# Designing a minibinder against TsaE

A surface that mixes acidic and hydrophobic side chains poses a chemical problem. A binder gains by covering the nonpolar groups, but each charge or backbone group that it shields from water needs a new polar partner. The site considered here, on the tRNA threonylcarbamoyladenosine biosynthesis protein TsaE from Bacteroidota, combines an acidic helical region, an accessible β-strand and several aromatic rings.

Target sequence: MILNASSVSDLPGIAKQIVSHAGNTRIFLFYGDMGAGKTTLIKQLCNELDSSDNITSPTFSIVNEYAGPNKIYHFDFYRLKNQNEALDLGAEEYFYSGNYCFIEWPEKIPDLLPDNYIRVTIAQQADNSRNITVDKV

Starting binder, 94 residues: MFGNSKKYELLKSREVEFEDGDNTFTLEIERYKRIDGDGEDSYRLYLRKIDENGNASISHVGVSDDDLDDLYERLAEHSEELAERARELIEELQ

This is the structural model for those sequences.
């Protein structure tokens, strides 16, 4: 599925389509350069899932936990030195918990990724729009 | 938070509540032994922050024993009090 966002105002509708496309799959991997809009899209996905918490990128932590009808774990592996830090947290226990997992910088943990997930790739275009590619793996 | 698993055994935990500015923090630290291989002990930190308006956030961090100094530096960038409390609790767990 390929979606285009001309501005942030397109993201609520895009988030709704992504949640519908995901069905029962609750693990989401976010690919894209720094500043591509990964955290901004995650905010909109959390809003679609009725989370009432403030959504920010985990800066000093690896995981933020957000409350709602469904619990959401938001990972940012940008500062990970190696996969062992994710193992120290027990990251696999989160992935198999049945809760939503929104994972930024999944390329930092290639050996820990689950077999099934939604892959979201955000690419900034020359006109400052975003191409958002969503694949069910 | 998940406790024992095929890979990890929970050894001990400690927690503390403290204030820093207008925020109230609850910090829980769990010490784990790796049991499916020959790995180092590790720590899982769970930080609950409640701001002046009552909004809560919960953050999780994992760290091996060898990486504790890096952890304390990262925590201090956010809050010196948090870094001090984390150090105190981890020393109690050692």
């Amino acid at each position: 599925m390929i979606l285009n966002a001309s501005s942030v105002s397109d993201l609520p509708g895009i988030a709704k389509q992504i949640v519908s496309h995901a069905g029962n799959t609750r693990i989401f991997l976010f690919y894209g350069d720094m500043g591509a809009g990964k955290t901004t899209l995650i905010k909109q996905l959390c809003n679609e899932l009725d989370s009432s918490d403030n959504i920010t990128s985990p800066t000093f932590s690896i995981v933020n936990e957000y409350a709602g009808p469904n619990k959401i774990y938001h990972f940012d592996f940008y500062r990970l030195k190696n996969q062992n830090e994710a193992l120290d947290l027990g990251a696999e226990e989160y992935f198999y918990s049945g809760n939503y997992c929104f994972i930024e910088w999944p390329e930092k943990i290639p050996d820990l990724l689950p077999d099934n997930y939604i892959r979201v790739t955000i690419a900034q275009q020359a006109d400052n729009s975003r191409n958002i590619t969503v694949d069910k793996v | 938070m998940f406790g024992n698993s095929k890979k990890y055994e929970l050894l001990k935990s400690r927690e503390v509540e403290f204030e820093d500015g207008d925020n109230t923090f609850t910090l829980e630290i769990e010490r784990y032994k790796r049991i499916d291989g020959d790995g180092e002990d590790s720590y899982r930190l769970y930080l609950r922050k409640i701001d002046e308006n009552g909004n809560a956030s919960i953050s999780h961090v994992g760290v091996s024993d060898d990486d504790l100094d890096d952890l304390y530096e990262r925590l201090a960038e956010h809050s010196e009090e948090l870094a001090e409390r984390a150090r105190e609790l981890i020393e109690e767990l050692q």

All structures and binding outcomes below are computed predictions, not laboratory measurements.

In the starting model, the binder's fourth strand pairs with the target strand running from I62 to E65. Its N-terminal region and third strand meet the target's acidic helical region, while binder L47, L75 and H78 gather around target F60. Each round makes one replacement in the working design, which is the best sequence so far.

## Round 1: H60F

H60F is predicted to weaken binding greatly and is not kept. Binder H60 makes backbone hydrogen bonds with target I62 and V63, rests against V63, E65, Y73 and Y94, and hydrogen-bonds to E65 and Y94. With phenylalanine, no reliable complex is predicted. Its ring lacks histidine's nitrogens, which suggests that aromatic packing alone cannot satisfy this partly polar pocket.

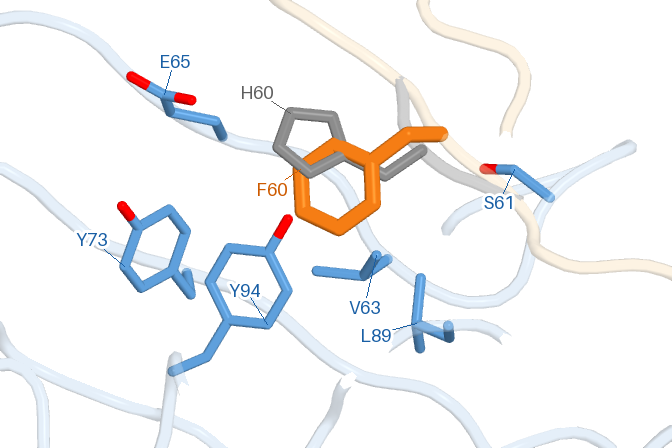
Binder H60F, with the old side chain in gray, the new one in orange and target residues including V63, E65, Y73 and Y94 in blue. Only one of the repeated predictions is pictured each time, with dashes for its possible hydrogen bonds; a bond that most other predictions lack is treated as absent in the text.

## Round 2: R44K

The predicted effect of R44K is negative, so arginine stays. From the third strand, binder R44 hydrogen-bonds to the backbone of target D88 and L89, lies against L89 and forms a salt bridge with E93. Lysine keeps the target L89 contacts and adds a hydrogen bond to Y94, but loses D88 and E93, and the binder shifts. A single amino group probably cannot span as many partners as arginine's broad guanidinium group.

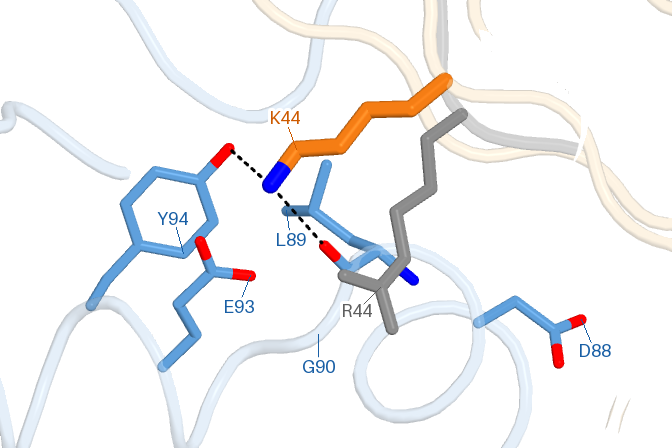
R44K beside target D88, L89, E93 and Y94.

## Round 3: K49R

K49R outperforms the working design in silico and is carried forward. Neither residue at this third-strand position makes a persistent contact with the target in these models, so the contacts do not explain the gain.

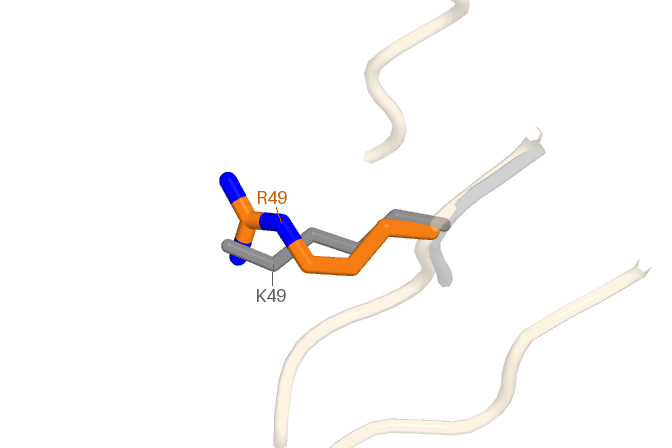
K49R, with no target residue near enough to be drawn.

## Round 4: H60Q

H60Q has a strongly negative predicted effect and is discarded. The binder can no longer be placed with confidence. Glutamine can form hydrogen bonds, but it may lack the rigid shape that fits histidine among target V63, E65, Y73 and Y94.

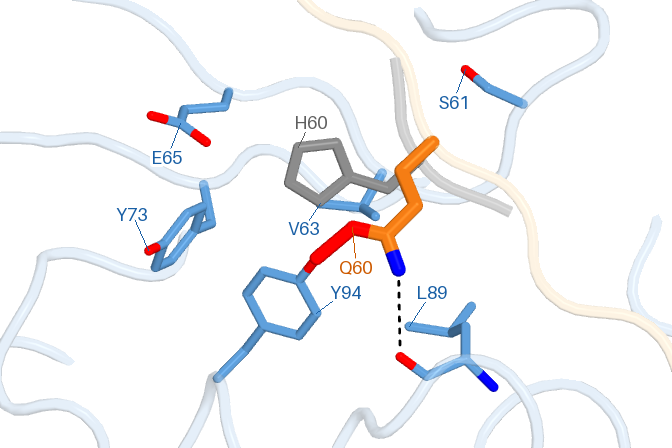
H60Q among target V63, E65, Y73 and Y94.

## Round 5: K7H

K7H leaves predicted binding about the same, and lysine is retained. The salt bridge from this binder loop position to target E92 gives way to a glancing contact. The bridge apparently contributes little, as is common when water competes for an ion pair.

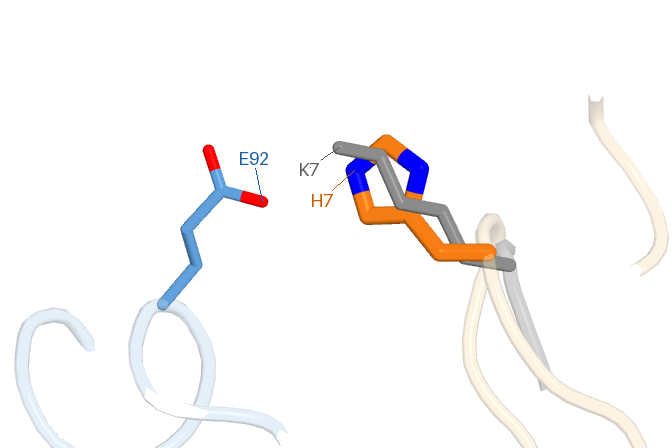
K7H near target E92.

## Round 6: Y8W

Y8W underperforms by a wide margin in silico and is dropped. Binder Y8, on the first strand, hydrogen-bonds to the backbone of target L87, whereas tryptophan yields no dependable binding mode. The indole may be too bulky, or may hold its hydrogen-bond donor in an unsuitable place.

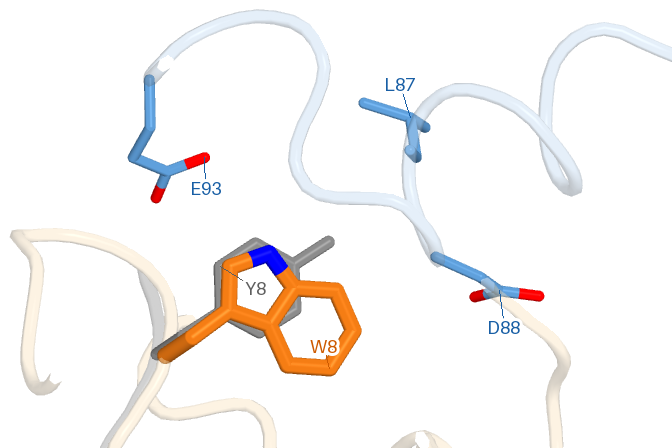
Y8W beside target L87, D88 and E93.

## Round 7: H78F

H78F is predicted to weaken binding, leaving the working design unchanged. Both rings, projecting from the binder's first helix, lie against target F60, and the replacement brings binder S59 and L82 into contact with it too. Elsewhere, binder M1 loses target Y73 and Y94, and binder F2 loses target E93. These N-terminal losses may outweigh the added packing.

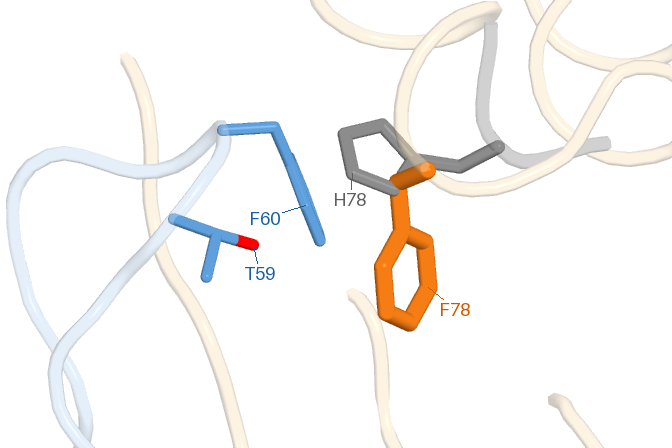
H78F next to target T59 and F60.

## Round 8: S5Y

The predicted effect of S5Y is strongly negative, so serine remains. In the binder's N-terminal loop, S5 hydrogen-bonds to target E93; tyrosine instead leans on target E92 and Y96. Binder M1 and F2 lose contacts, and binder D70 comes close to the like-charged target E85. The large ring seems to gain its packing by disturbing the surrounding interface.

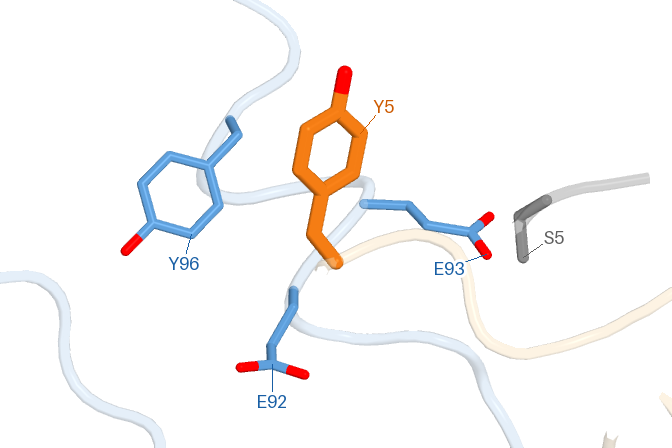
S5Y near target E92, E93 and Y96, with the old binder superimposed on the new pose.

## Round 9: R44Q

R44Q is predicted to weaken binding sharply and is rejected. Glutamine makes no lasting target contact, the binder changes position, and binder F2 leaves target E93, Y94 and S97 for D88. A shorter, neutral side chain presumably cannot supply arginine's reach or its attraction to this acidic region.

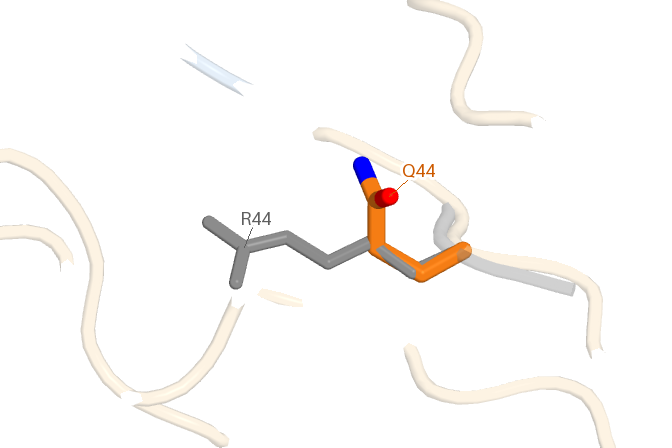
R44Q, with the old binder superimposed on the new pose and no target residue near enough to be drawn.

## Round 10: H60F

H60F, now tested with R49 present, again underperforms severely in silico and is set aside. As in round 1, no reliable complex emerges, consistent with a need for polar groups facing target E65 and Y94.

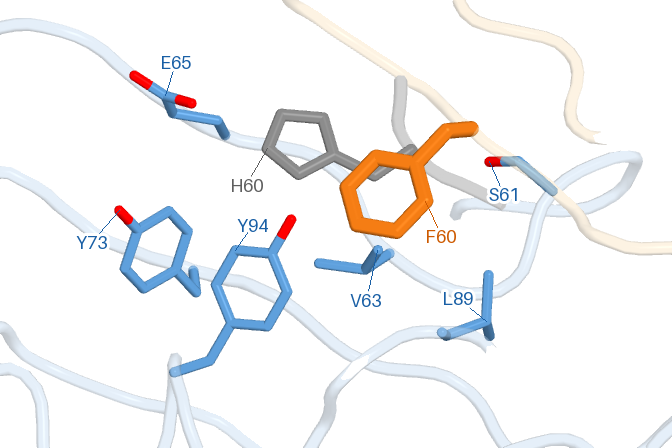
H60F among target V63, E65, Y73 and Y94.

## Round 11: R44Y

R44Y has a large negative predicted effect, and arginine is kept. The network with target D88, L89 and E93 gives way to an uncertain binding mode. Taken with lysine and glutamine, tyrosine suggests that this position needs both positive charge and several hydrogen-bond donors.

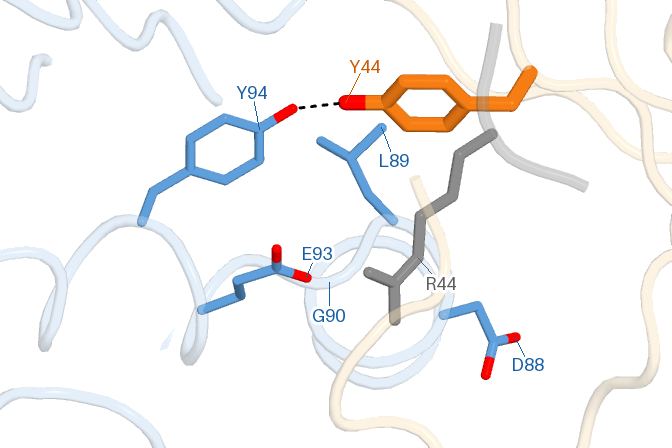
R44Y beside target D88, L89, E93 and Y94.

## Round 12: S59M

S59M is predicted to weaken binding greatly and is not adopted. Binder S59 lies within the pairing strand and hydrogen-bonds to target N64; the methionine variant cannot be docked with confidence. Its longer side chain may crowd the junction between the strands, although this round cannot separate crowding from loss of the hydroxyl.

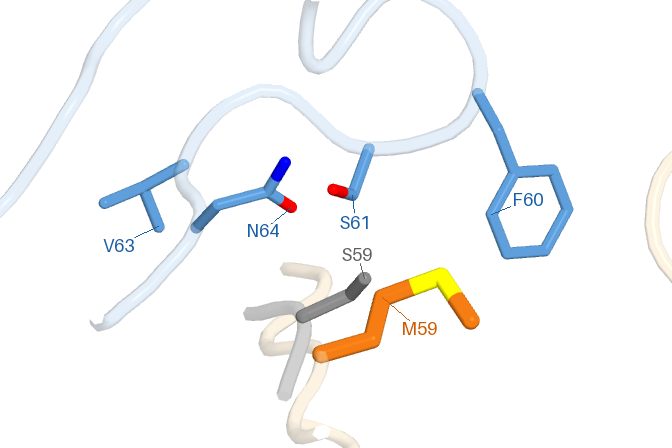
S59M near target F60, S61, V63 and N64.

## Round 13: Y8H

The predicted effect of Y8H is positive, and it joins K49R in the working design. Histidine keeps the hydrogen bond to the backbone of target L87 and also nestles against that residue, while binder S5 adds packing with target E93. A compact polar ring may fit here more closely than tyrosine or tryptophan.

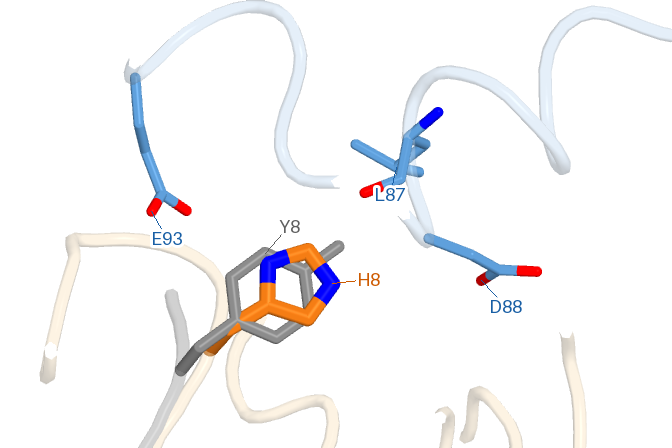
Y8H beside target L87, D88 and E93.

## Round 14: H60Q

H60Q, repeated with H8 present, greatly underperforms in silico, so histidine stays. This time the complex can be interpreted. Glutamine preserves the strand pairing and the hydrogen bond to target Y94, and adds one to the backbone of L89, but loses E65 and Y73. Binder M1 and F2 also lose target Y73. Histidine may therefore help organize the whole cluster around the two target tyrosines.

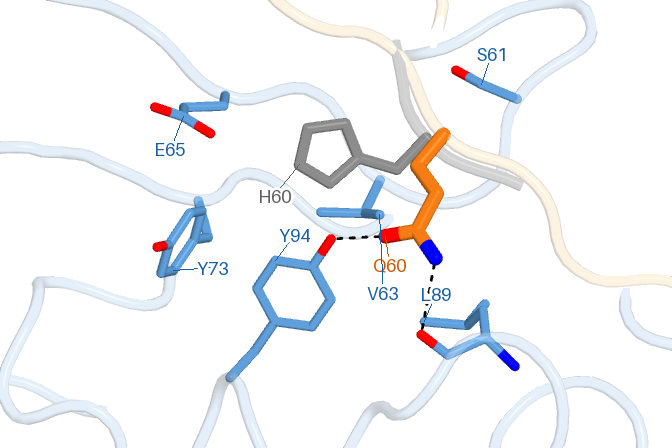
H60Q among target V63, E65, Y73, L89 and Y94.

## Round 15: M1V

M1V is predicted to weaken binding and is discarded. The binder's N-terminal methionine rests on target Y73 and Y94, whereas valine finds no consistent partner. Its short, branched side chain probably cannot reach the rings.

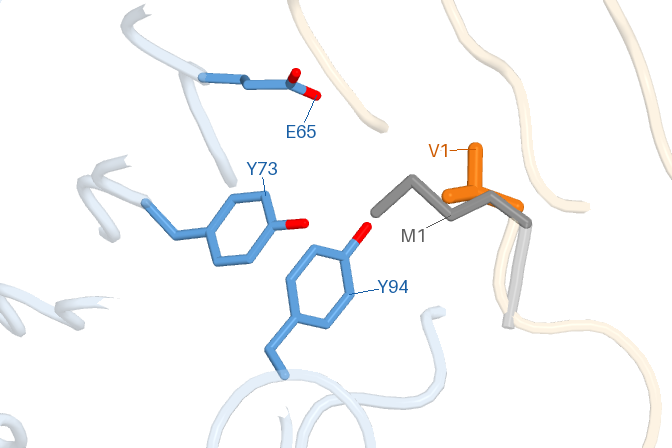
M1V near target E65, Y73 and Y94.

## Round 16: H78F

H78F, repeated with H8 present, outperforms the working design in silico and is kept. Phenylalanine now touches target P58 as well as F60, a nonpolar pair well suited to its ring. Binder S57 gains contact with target I55, and binder V61 with target I62, although the hydrogen bond from binder S59 to target N64 disappears.

The N-terminal losses of round 7 do not recur. Since the two backgrounds differ only by Y8H, that replacement may let both ends of the interface seat together.

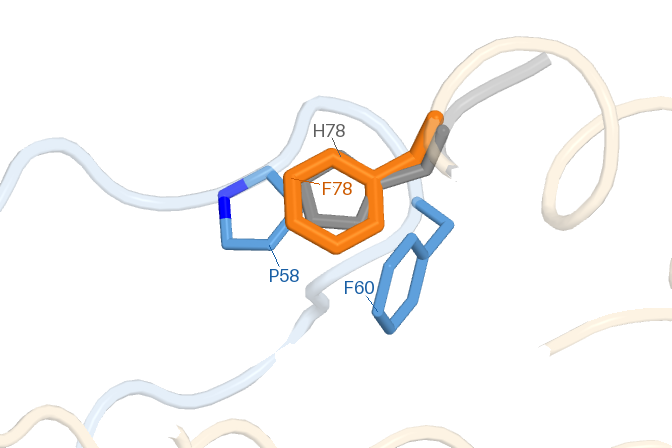
H78F next to target P58 and F60.

## Round 17: H8K

H8K has a strongly negative predicted effect, and histidine is retained. In the working design, binder H8 still lies against target L87, though without its earlier hydrogen bond. Lysine trades that packing for a salt bridge with target D88, while binder M1 loses target Y73 and Y94 and binder F2 loses Y73. The new ion pair apparently does not repay the lost packing.

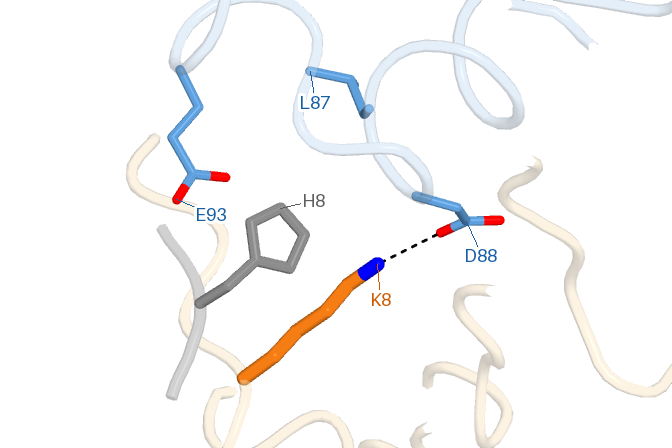
H8K beside target L87, D88 and E93.

## The final design

The best design carries K49R, Y8H and H78F. It far outperforms the starting sequence in silico, and its interface is predicted with confidence.

Final sequence: MFGNSKKHELLKSREVEFEDGDNTFTLEIERYKRIDGDGEDSYRLYLRRIDENGNASISHVGVSDDDLDDLYERLAEFSEELAERARELIEELQ

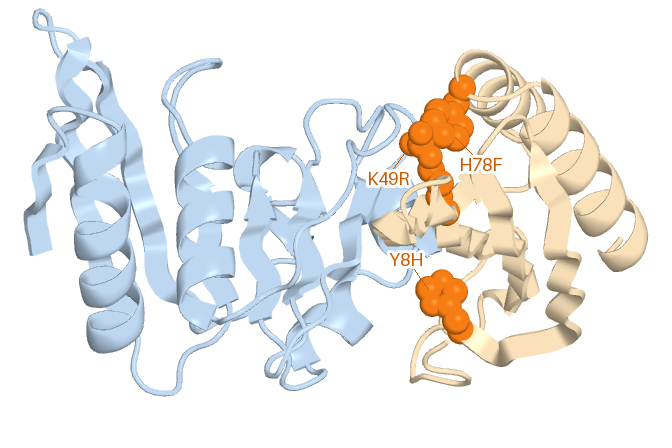
The final complex, with the target in pale blue, the binder in pale orange and the side chains that differ from the start as orange spheres.

## What this target wants from a binder

The predictions favor a precisely matched polar center. Binder I58 and H60 pair with the target strand, and the histidine ring supplies both packing and hydrogen bonds to target E65 and Y94. Binder R44 engages the backbone and a carboxylate of the acidic region together. No replacement tried at H60 or R44 matches the original.

Around this center, the models favor close packing. That means a long, flexible methionine at binder position 1 for target Y73 and Y94, a compact histidine at position 8 for target L87 and, with H8 present, phenylalanine at position 78 for target P58 and F60. Arginine is preferred at binder position 49 and touches target I55 in the final model, although that contact is not steady when the gain first appears. The charge at binder position 7 seems dispensable.

The predictions argue against bulky replacements for binder S5 and S59, and against tryptophan or lysine at position 8. They also disfavor gaining a contact at the expense of the N-terminal packing, even when that contact is a salt bridge to this acidic surface.